# Reading a predicted interface: a minibinder on a GP-PDE domain protein

Target, the GP-PDE domain-containing protein from a Saprospiraceae bacterium (possibly one domain of it): MKLIANQITNLTDARYFAARGLDGLIFDLEKMDPKEVLAIVEWIAGPDIIIHTNQPESLDAAVASIAKAIWTNTTGWSLPVTTYRSWSKLLSAPSEDPTAWIVSEDNWDEFVQSKQYGSPVILWLNYPDTKWLNEAGTHSLWALMIDGGEEELTGIKSFEDYDDFIDAWEELVAE
Starting binder, a 77-residue minibinder: MSEEERRRRRRRRKRRFIRRLLRLGDAAAGLPSGAARRSFKENLRAAVAAFASGGIDEDEYERLIEKLEEEIERLRR

Structure prediction before any mutation:
Amino acid sequence: MKLIANQITNLTDARYFAARGLDGLIFDLEKMDPKEVLAIVEWIAGPDIIIHTNQPESLDAAVASIAKAIWTNTTGWSLPVTTYRSWSKLLSAPSEDPTAWIVSEDNWDEFVQSKQYGSPVILWLNYPDTKWLNEAGTHSLWALMIDGGEEELTGIKSFEDYDDFIDAWEELVAE
Amino acid sequence: MSEEERRRRRRRRKRRFIRRLLRLGDAAAGLPSGAARRSFKENLRAAVAAFASGGIDEDEYERLIEKLEEEIERLRR
Repeated sequence: MKLIANQITNLTDARYFAARGLDGLIFDLEKMDPKEVLAIVEWIAGPDIIIHTNQPESLDAAVASIAKAIWTNTTGWSLPVTTYRSWSKLLSAPSEDPTAWIVSEDNWDEFVQSKQYGSPVILWLNYPDTKWLNEAGTHSLWALMIDGGEEELTGIKSFEDYDDFIDAWEELVAE
Repeated sequence: MSEEERRRRRRRRKRRFIRRLLRLGDAAAGLPSGAARRSFKENLRAAVAAFASGGIDEDEYERLIEKLEEEIERLRR
């Protein structure tokens, strides 16, 4: 089972998750300039680079060249790329299935009830809670996704909760 | 010694290496732009990749990190 870090906004978090051996990092172009993303990516190696964008057809060419996958719900674009898509009961089915569904924790019960198991599933957690490692195993999830921290708002940077979650994830996948 | 205690020791050592890598990155980001910063950045990027892959043993990794820590201190003076 893969582990992905979402909402990467700074170099320290990108380096932390890369050093922990996470499988992917998500950069949101609604929050960051393409130049900021490229500058961060130059410091890291290992994780797949995933770009979250509402405008995949307008994607900066340098960013497109480093992107392994695009997370978008925008339809009608023609580029043949690996695509992740948010799942919601309220959204119309796309004409083509995504490479994986991103299902929020809040939509999880509805997704399970829908019995839509045709594509791989990424479960997007509200918090890096180790209880979800058991749930992920039960449903054979392709990946879990956790958000990057906002501890800079308090003036204190801590990775302790991430360390606990990632240690538990590492033990699970080492089996 | 118990298996649980061995696992706890490995986790503590791994967390320590990661904190040292983070401090090296922060220090390197504070260097003036130029060849020394670019060279150190590439060395640090390679060390992170080697650590994440598990491609070298822990004693060799300790020596690599110590070397990078010495180099960054020279560059900051």

GP-PDE proteins belong to a family known for hydrolyzing glycerophosphodiesters. Every structure and every outcome below is computed; none is measured.

The target site has three kinds of surface. One is acidic: D163, D164, D167, E170 and E171, with E160 nearby. The second is a helix carrying T12, R15, Y16, A18, A19 and R20, which mixes small, aromatic and positively charged residues. The third is W43, with E42 before it and the loop residues I44 and A45 after it.

The starting binder meets this site with two helices. On helix 1, R11, K14, R15 and R19 pair with the target's acids, while I18 and L22 supply nonpolar contact. On helix 2, K41 and R45 lie against target W43, and V48 rests on target A18 and A19. Helix 3 makes no listed contact.

Each step edits the parent sequence, meaning the best design so far. Try to predict each answer before reading it.

## Step 1: I18->V/V48->I

Q: Binder I18, on helix 1, touches target Y16, A19 and R20. Binder V48, on helix 2, touches target A18 and A19. What happens when the two swap residue types?

A: The edited design is expected to be a much stronger binder, so V18 and I48 enter the parent sequence. V18 keeps all three of its neighbors, and I48 adds contact with target R15. Two polar contacts to target R15 disappear: the backbone H-bond from binder L22 and the salt bridge from binder D26. The extra nonpolar bulk of I48 may help against the alanines, but the two edits are not separated.

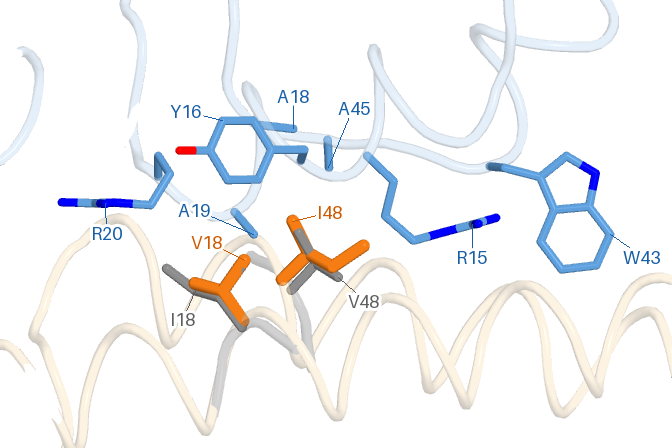
Close-up of V48->I and I18->V with target R15, Y16, A18, A19, R20, W43 and A45; the old side chains are gray, the new ones orange and the target's residues blue. Dashes in these pictures mark polar contacts in a single prediction; the discussion ignores those that don't recur across predictions.

## Step 2: F51->A

Q: Binder F51, on helix 2, only grazes target A19. What follows from cutting this large aromatic ring down to a methyl group?

A: The edit comes out ahead in the prediction, and A51 joins the parent sequence. The new side chain also makes only slight contact with target A19, so the contacts themselves hardly explain the gain. One inference is that a small residue suits the limited space beside another alanine.

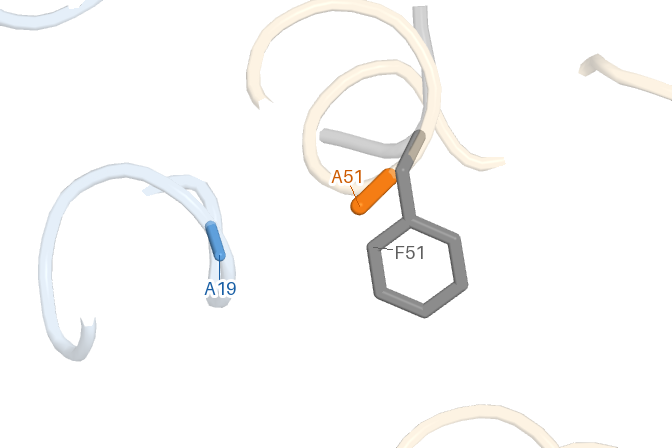
Close-up of F51->A with target A19.

## Step 3: R37->K

Q: Binder R37, on helix 2, lies against target W43. Does lysine, with the same charge on a different head group, serve as well?

A: The two designs are level in the prediction, and the parent sequence keeps R37. K37 still lies against target W43, although binder K41 loses its packing contact with target E42. The likely reason for so little change is that lysine preserves both the positive charge and a long, flexible chain.

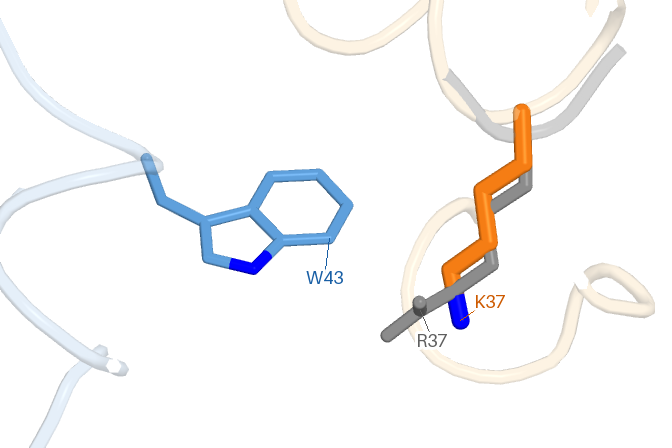
Close-up of R37->K with target W43.

## Step 4: R7->Q/R11->H/R37->L

Q: Binder R7, on helix 1, has no steady target contact. R11, on the same helix, touches target D167 and forms a salt bridge with target E171. R37, on helix 2, lies against target W43. What do the three edits do together?

A: This design is expected to be a much weaker binder, and none of its edits is kept. The modelled pose shifts, and none of the three new residues holds a steady target contact. Binder K41 loses its packing on target E42, and the R45 side chain loses its H-bond to the backbone of target I44. The contacts show a broad loss but not which edit causes it.

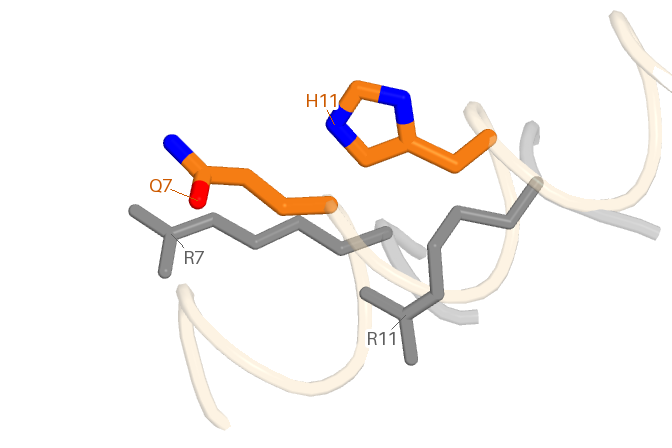
Close-up of R11->H and R7->Q, with the old binder laid onto the new pose; no target residue is close enough to be drawn.

## Step 5: R7->S/K41->Y

Q: R7 is again a binder residue without steady target contact. Binder K41, on helix 2, touches target W43 and forms a salt bridge with target E42. Can tyrosine replace that lysine while R7 becomes serine?

A: The pair falls far behind in the prediction, and the parent sequence stands. The model gives no dependable placement for this variant, so its new contacts cannot be read. Tyrosine could still offer an aromatic face to W43, but it lacks the positive charge that answers E42. That is a plausible cost, though R7->S is not ruled out as a contributor.

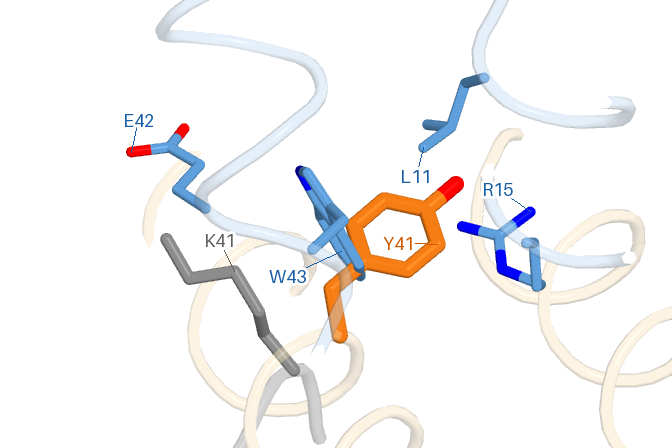
Close-up of K41->Y, with the variant laid onto the earlier design's pose, and target L11, R15, E42 and W43.

## Step 6: R11->A/I48->F

Q: Binder R11 reaches target D167 and E171 from helix 1. Binder I48, on helix 2, rests on target R15, A18 and A19. What if the first loses its charge and the second becomes aromatic?

A: The double edit is expected to be a much weaker binder and is dropped. A11 retains only a marginal contact with target D167, while F48 still meets the same three residues as I48. There are even gains: binder R7 touches target E171, K14 touches E170, and the backbone of G25 H-bonds to target R15. F48 may be too bulky for this spot, but the contact list does not prove it and the edits come together.

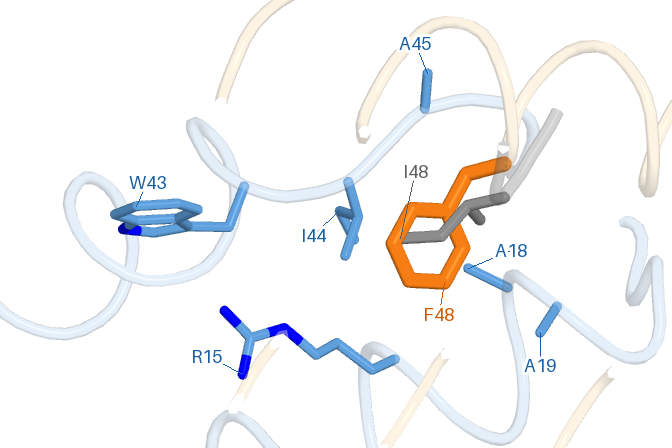
Close-up of I48->F with target R15, A18, A19, W43, I44 and A45.

## Step 7: R37->L/E73->D/R74->A

Q: Binder R37 lies against target W43. Binder E73 and R74, on helix 3, have no steady target contact. How does the design respond when all three change?

A: It comes out ahead in the prediction, and L37, D73 and A74 pass into the parent sequence. L37 itself meets target W43 only lightly. Nearby on helix 2, binder F40 now packs against target W43 and L44 against target R15, while K41 loses its packing on target E42. A nonpolar residue at 37 may suit the aromatic surroundings, but the helix 3 edits could also matter.

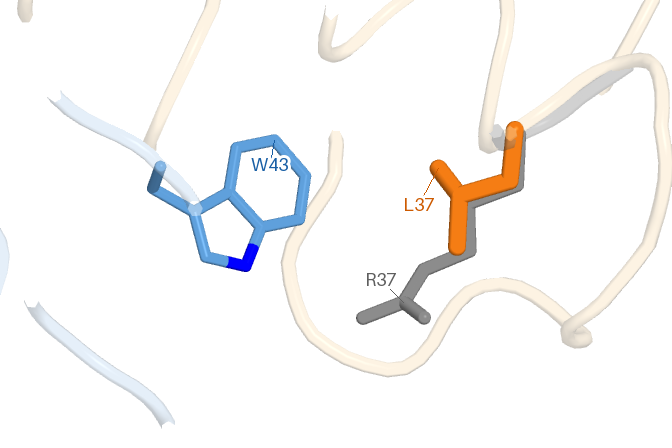
Close-up of R37->L with target W43.

## Step 8: R15->V/L22->E

Q: Binder R15, on helix 1, forms salt bridges with target D163, D164 and D167, despite lying near the like-charged target R20. Binder L22, further along the helix, touches target R15, Y16 and F159. What if the charged residue turns nonpolar and the nonpolar one turns charged?

A: The variant is expected to be a much weaker binder, and the parent sequence is unchanged. No reliable pose emerges, so no new contacts can be described. Valine cannot pair with the three aspartates, which probably costs a good deal. L22->E may add to the harm, and its share is not isolated.

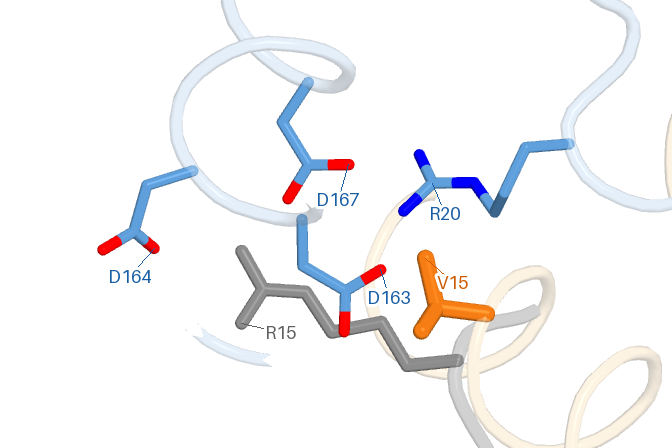
Close-up of R15->V, with the variant laid onto the earlier design's pose, and target R20, D163, D164 and D167.

## Step 9: D26->Q/N43->Y/I72->L

Q: Binder D26, near the end of helix 1, H-bonds to target T12. N43 on helix 2 and I72 on helix 3 have no steady target contact. Does this mixed set of edits leave binding intact?

A: It does not: the design falls far behind in the prediction, and all three edits are discarded. The modelled placement is too uncertain to interpret. Losing one H-bond seems a thin explanation for so large a drop, and the contacts do not identify the edit responsible.

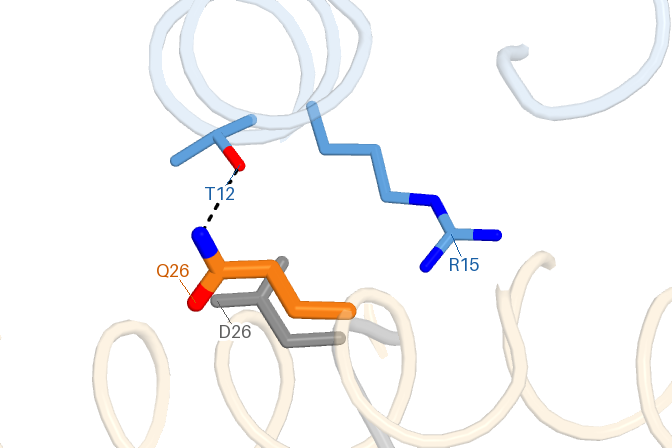
Close-up of D26->Q with target T12 and R15.

## Step 10: A49->L

Q: Binder A49 sits on helix 2, next to the contact residue I48, but makes no steady target contact itself. Is there room for a larger nonpolar side chain?

A: Apparently not, since A49->L alone is expected to be a much weaker binder. The parent sequence retains A49. L49 gains no steady target contact, the pose shifts, and binder K14 and V18 both move out of contact with target R20. The added size probably disturbs how the helix sits, although the contacts show only the result.

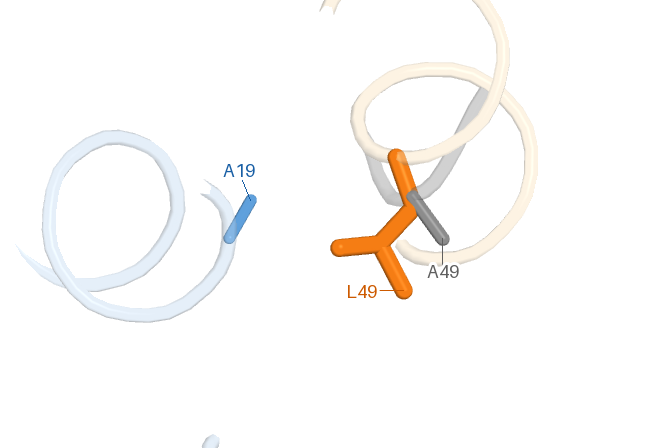
Close-up of A49->L, with the old binder laid onto the new pose, and target A19.

## Step 11: R15->Q/L44->V/A51->F

Q: Binder R15 pairs with target D163, D164 and D167. On helix 2, binder L44 touches target R15 and W43, and A51 touches target A19. What if the arginine becomes neutral, the leucine shorter and the alanine aromatic?

A: The triple edit comes out far behind in the prediction, and nothing is carried forward. Again there is no trustworthy pose from which to read new contacts. Glutamine is polar but uncharged, so losing the charge pairing with the aspartates is one likely factor. The other two edits may contribute.

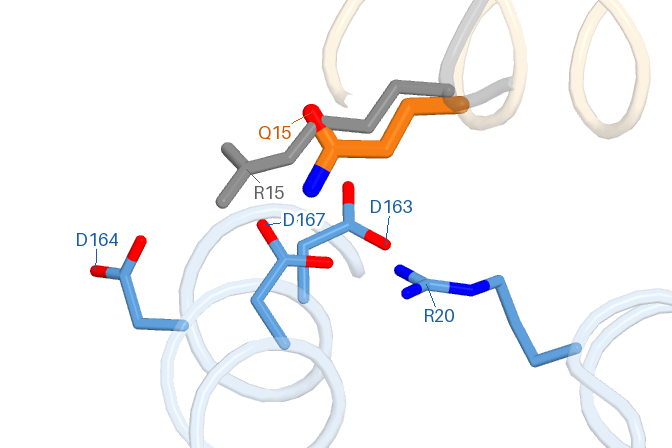
Close-up of R15->Q, with the variant laid onto the earlier design's pose, and target R20, D163, D164 and D167.

## Step 12: R10->A/D26->Q/A29->E

Q: Binder R10, on helix 1, has no steady target contact, and neither does A29, in the loop after that helix. Binder D26 H-bonds to target T12. Does moving a negative charge from 26 to 29 matter?

A: The prediction barely distinguishes this design from the parent sequence, which stays in place. E29 touches target L11 and forms a salt bridge with target R15, while Q26 only brushes target R15. Binder L44 loses its contact with target R15. The new charge pair makes chemical sense, yet it brings no clear net benefit in this combination.

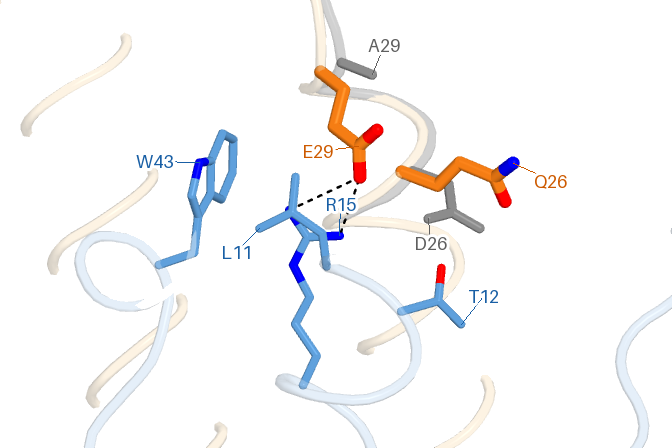
Close-up of A29->E and D26->Q with target L11, T12, R15 and W43.

## Step 13: A51->F

Q: Binder A51 touches target A19 from helix 2. What does restoring the phenylalanine do in the current parent sequence, with no other edit?

A: F51 is expected to be a weaker binder, by a plain rather than a large margin, and A51 stays. The ring makes only glancing contact with target A19. Binder L44 loses target R15, and the backbone H-bond between binder A52 and target A19 is gone. Crowding by the larger side chain is the likely reason, in keeping with step 2.

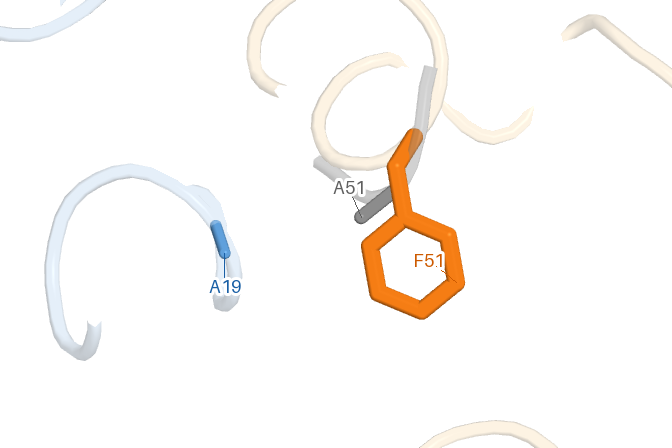
Close-up of A51->F with target A19.

## Step 14: E3->P

Q: Binder E3 lies near the start of helix 1 and has no steady target contact. Does proline there affect binding?

A: The designs come out even in the prediction, so the parent sequence keeps E3. P3 has no steady target contact either. Distance from the interface probably explains the indifference.

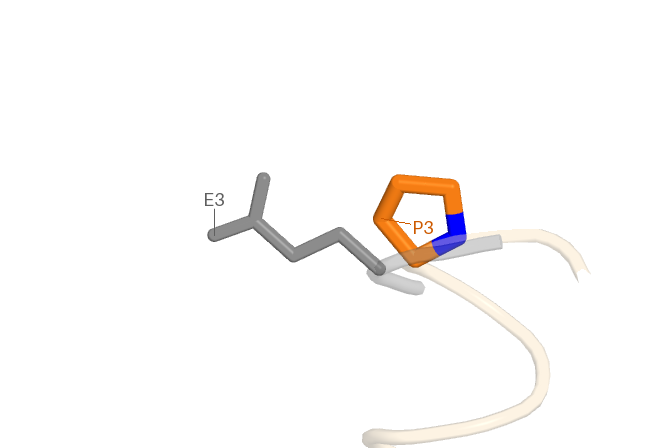
Close-up of E3->P; no target residue is close enough to be drawn.

## Step 15: R11->A

Q: Binder R11 touches target D167 and forms a salt bridge with target E171. What is that arginine worth when it alone is removed?

A: Little, it seems: the edit leaves predicted binding about where it was, and the parent sequence keeps R11. A11 retains a faint contact with target D167 and cannot form the salt bridge. The remaining positive residues on helix 1 may be enough for the acidic patch. The result also makes R11->A an unlikely sole cause of the drop in step 6, though the background there differs.

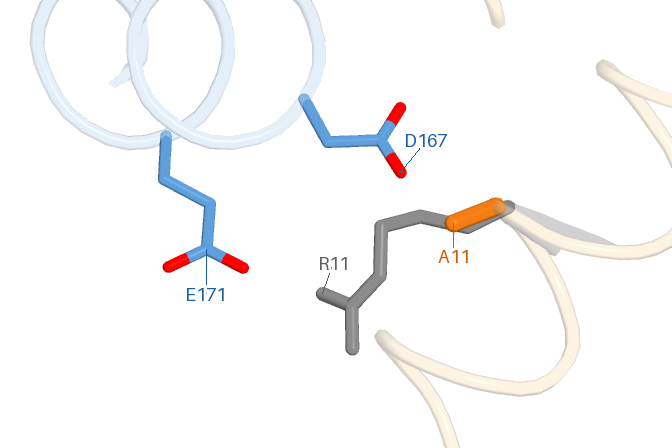
Close-up of R11->A with target D167 and E171.

## Step 16: A49->L/E66->A

Q: Neither binder A49, on helix 2, nor E66, on helix 3, has steady target contact. What happens when leucine at 49 is paired with alanine at 66?

A: The pair is expected to be a much weaker binder, and both edits are dropped. The variant has no dependable modelled pose. Leucine's size at 49 is the likely problem, since the same edit does similar damage alone in step 10. E66->A does not rescue it, and its own effect remains unknown.

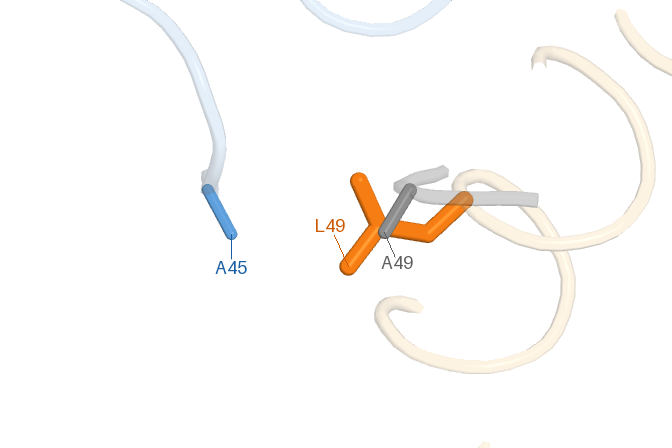
Close-up of A49->L with target A45.

## Step 17: R11->K/K14->Y/R15->Y

Q: Three positive residues of binder helix 1 change together. R11 pairs with target E171, K14 with target E170, and R15 with target D163, D164 and D167. Can two tyrosines and a lysine do their work?

A: The design falls far behind in the prediction, leaving the parent sequence as it was. Its placement is too uncertain for any new contact to be trusted. Tyrosine is neutral at these two positions, so weaker charge pairing with the acidic patch is a reasonable inference. The share of each edit is not known.

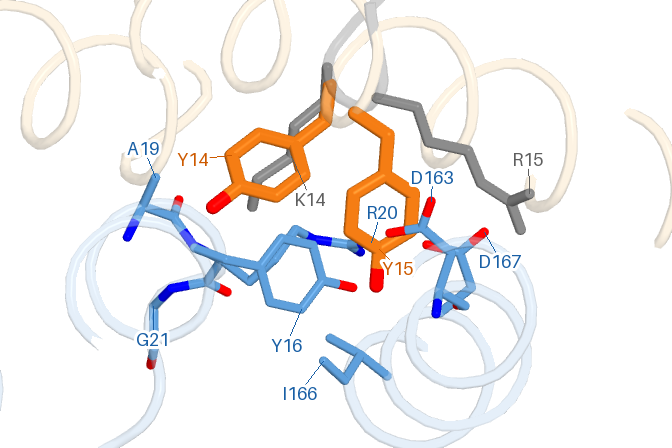
Close-up of R15->Y and K14->Y, with the variant laid onto the earlier design's pose, and target Y16, A19, R20, G21, D163, I166 and D167.

## Step 18: A29->E/S53->A

Q: Binder A29, in the loop, and S53, on helix 2, have no steady target contact. Does glutamate at 29 help when D26 is left alone?

A: The outcome is again a near tie, and neither edit is adopted. E29 touches target L11 and forms a salt bridge with target R15, while A53 gains nothing steady. The contacts do not explain why an added salt bridge gives no visible advantage.

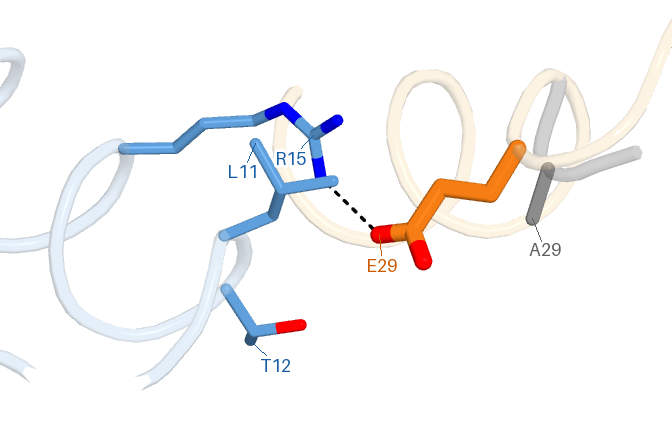
Close-up of A29->E with target L11, T12 and R15.

## The best design

The best design is the parent sequence left by step 7. It carries I18->V/R37->L/V48->I/F51->A/E73->D/R74->A and is expected to be a much stronger binder than the start.

Final binder: MSEEERRRRRRRRKRRFVRRLLRLGDAAAGLPSGAALRSFKENLRAAIAAAASGGIDEDEYERLIEKLEEEIDALRR

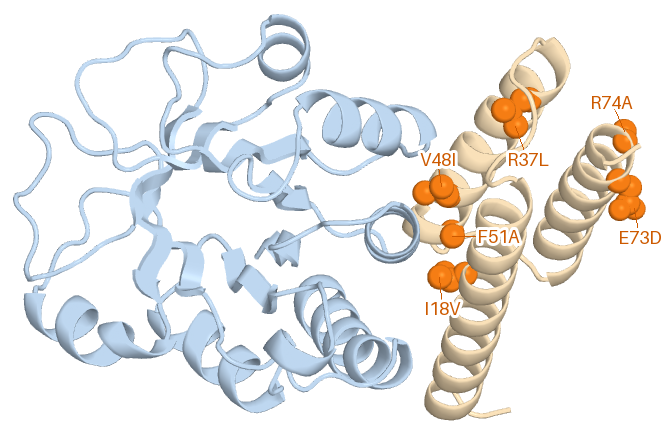
The whole final complex, with the target in pale blue, the binder in pale orange and the side chains that differ from the start as orange spheres.

## What this target wants from a binder

The predictions favor a positive helix 1 facing the target's acidic patch. Binder R15 looks most important: valine, glutamine and tyrosine there all accompany large losses, though always alongside other edits. K14 and R19 also pair with acids, but K14 is tested only in a group and R19 not at all. R11 appears dispensable when changed to alanine alone.

Between the charges, the target's helix favors nonpolar side chains: V18 and L22 on helix 1, I48 on helix 2. Phenylalanine at 48 and glutamate at 22 appear only in losing combinations, so caution is wiser than a firm rule.

Size matters most clearly at two helix 2 positions. Alanine is favored at 51, beside target A19, and at 49, where leucine is costly even without direct target contact.

Around target W43 and E42, the model uses F40, L44, K41 and R45: nonpolar surface for the tryptophan, positive charge for the glutamate. Position 37 accepts lysine, and leucine there belongs to a winning set. Replacing K41 with tyrosine looks risky, though it is tested only with R7->S.

Finally, a new contact is no guarantee of a gain. Glutamate at 29 forms a salt bridge with target R15 in both designs that carry it, and neither pulls ahead.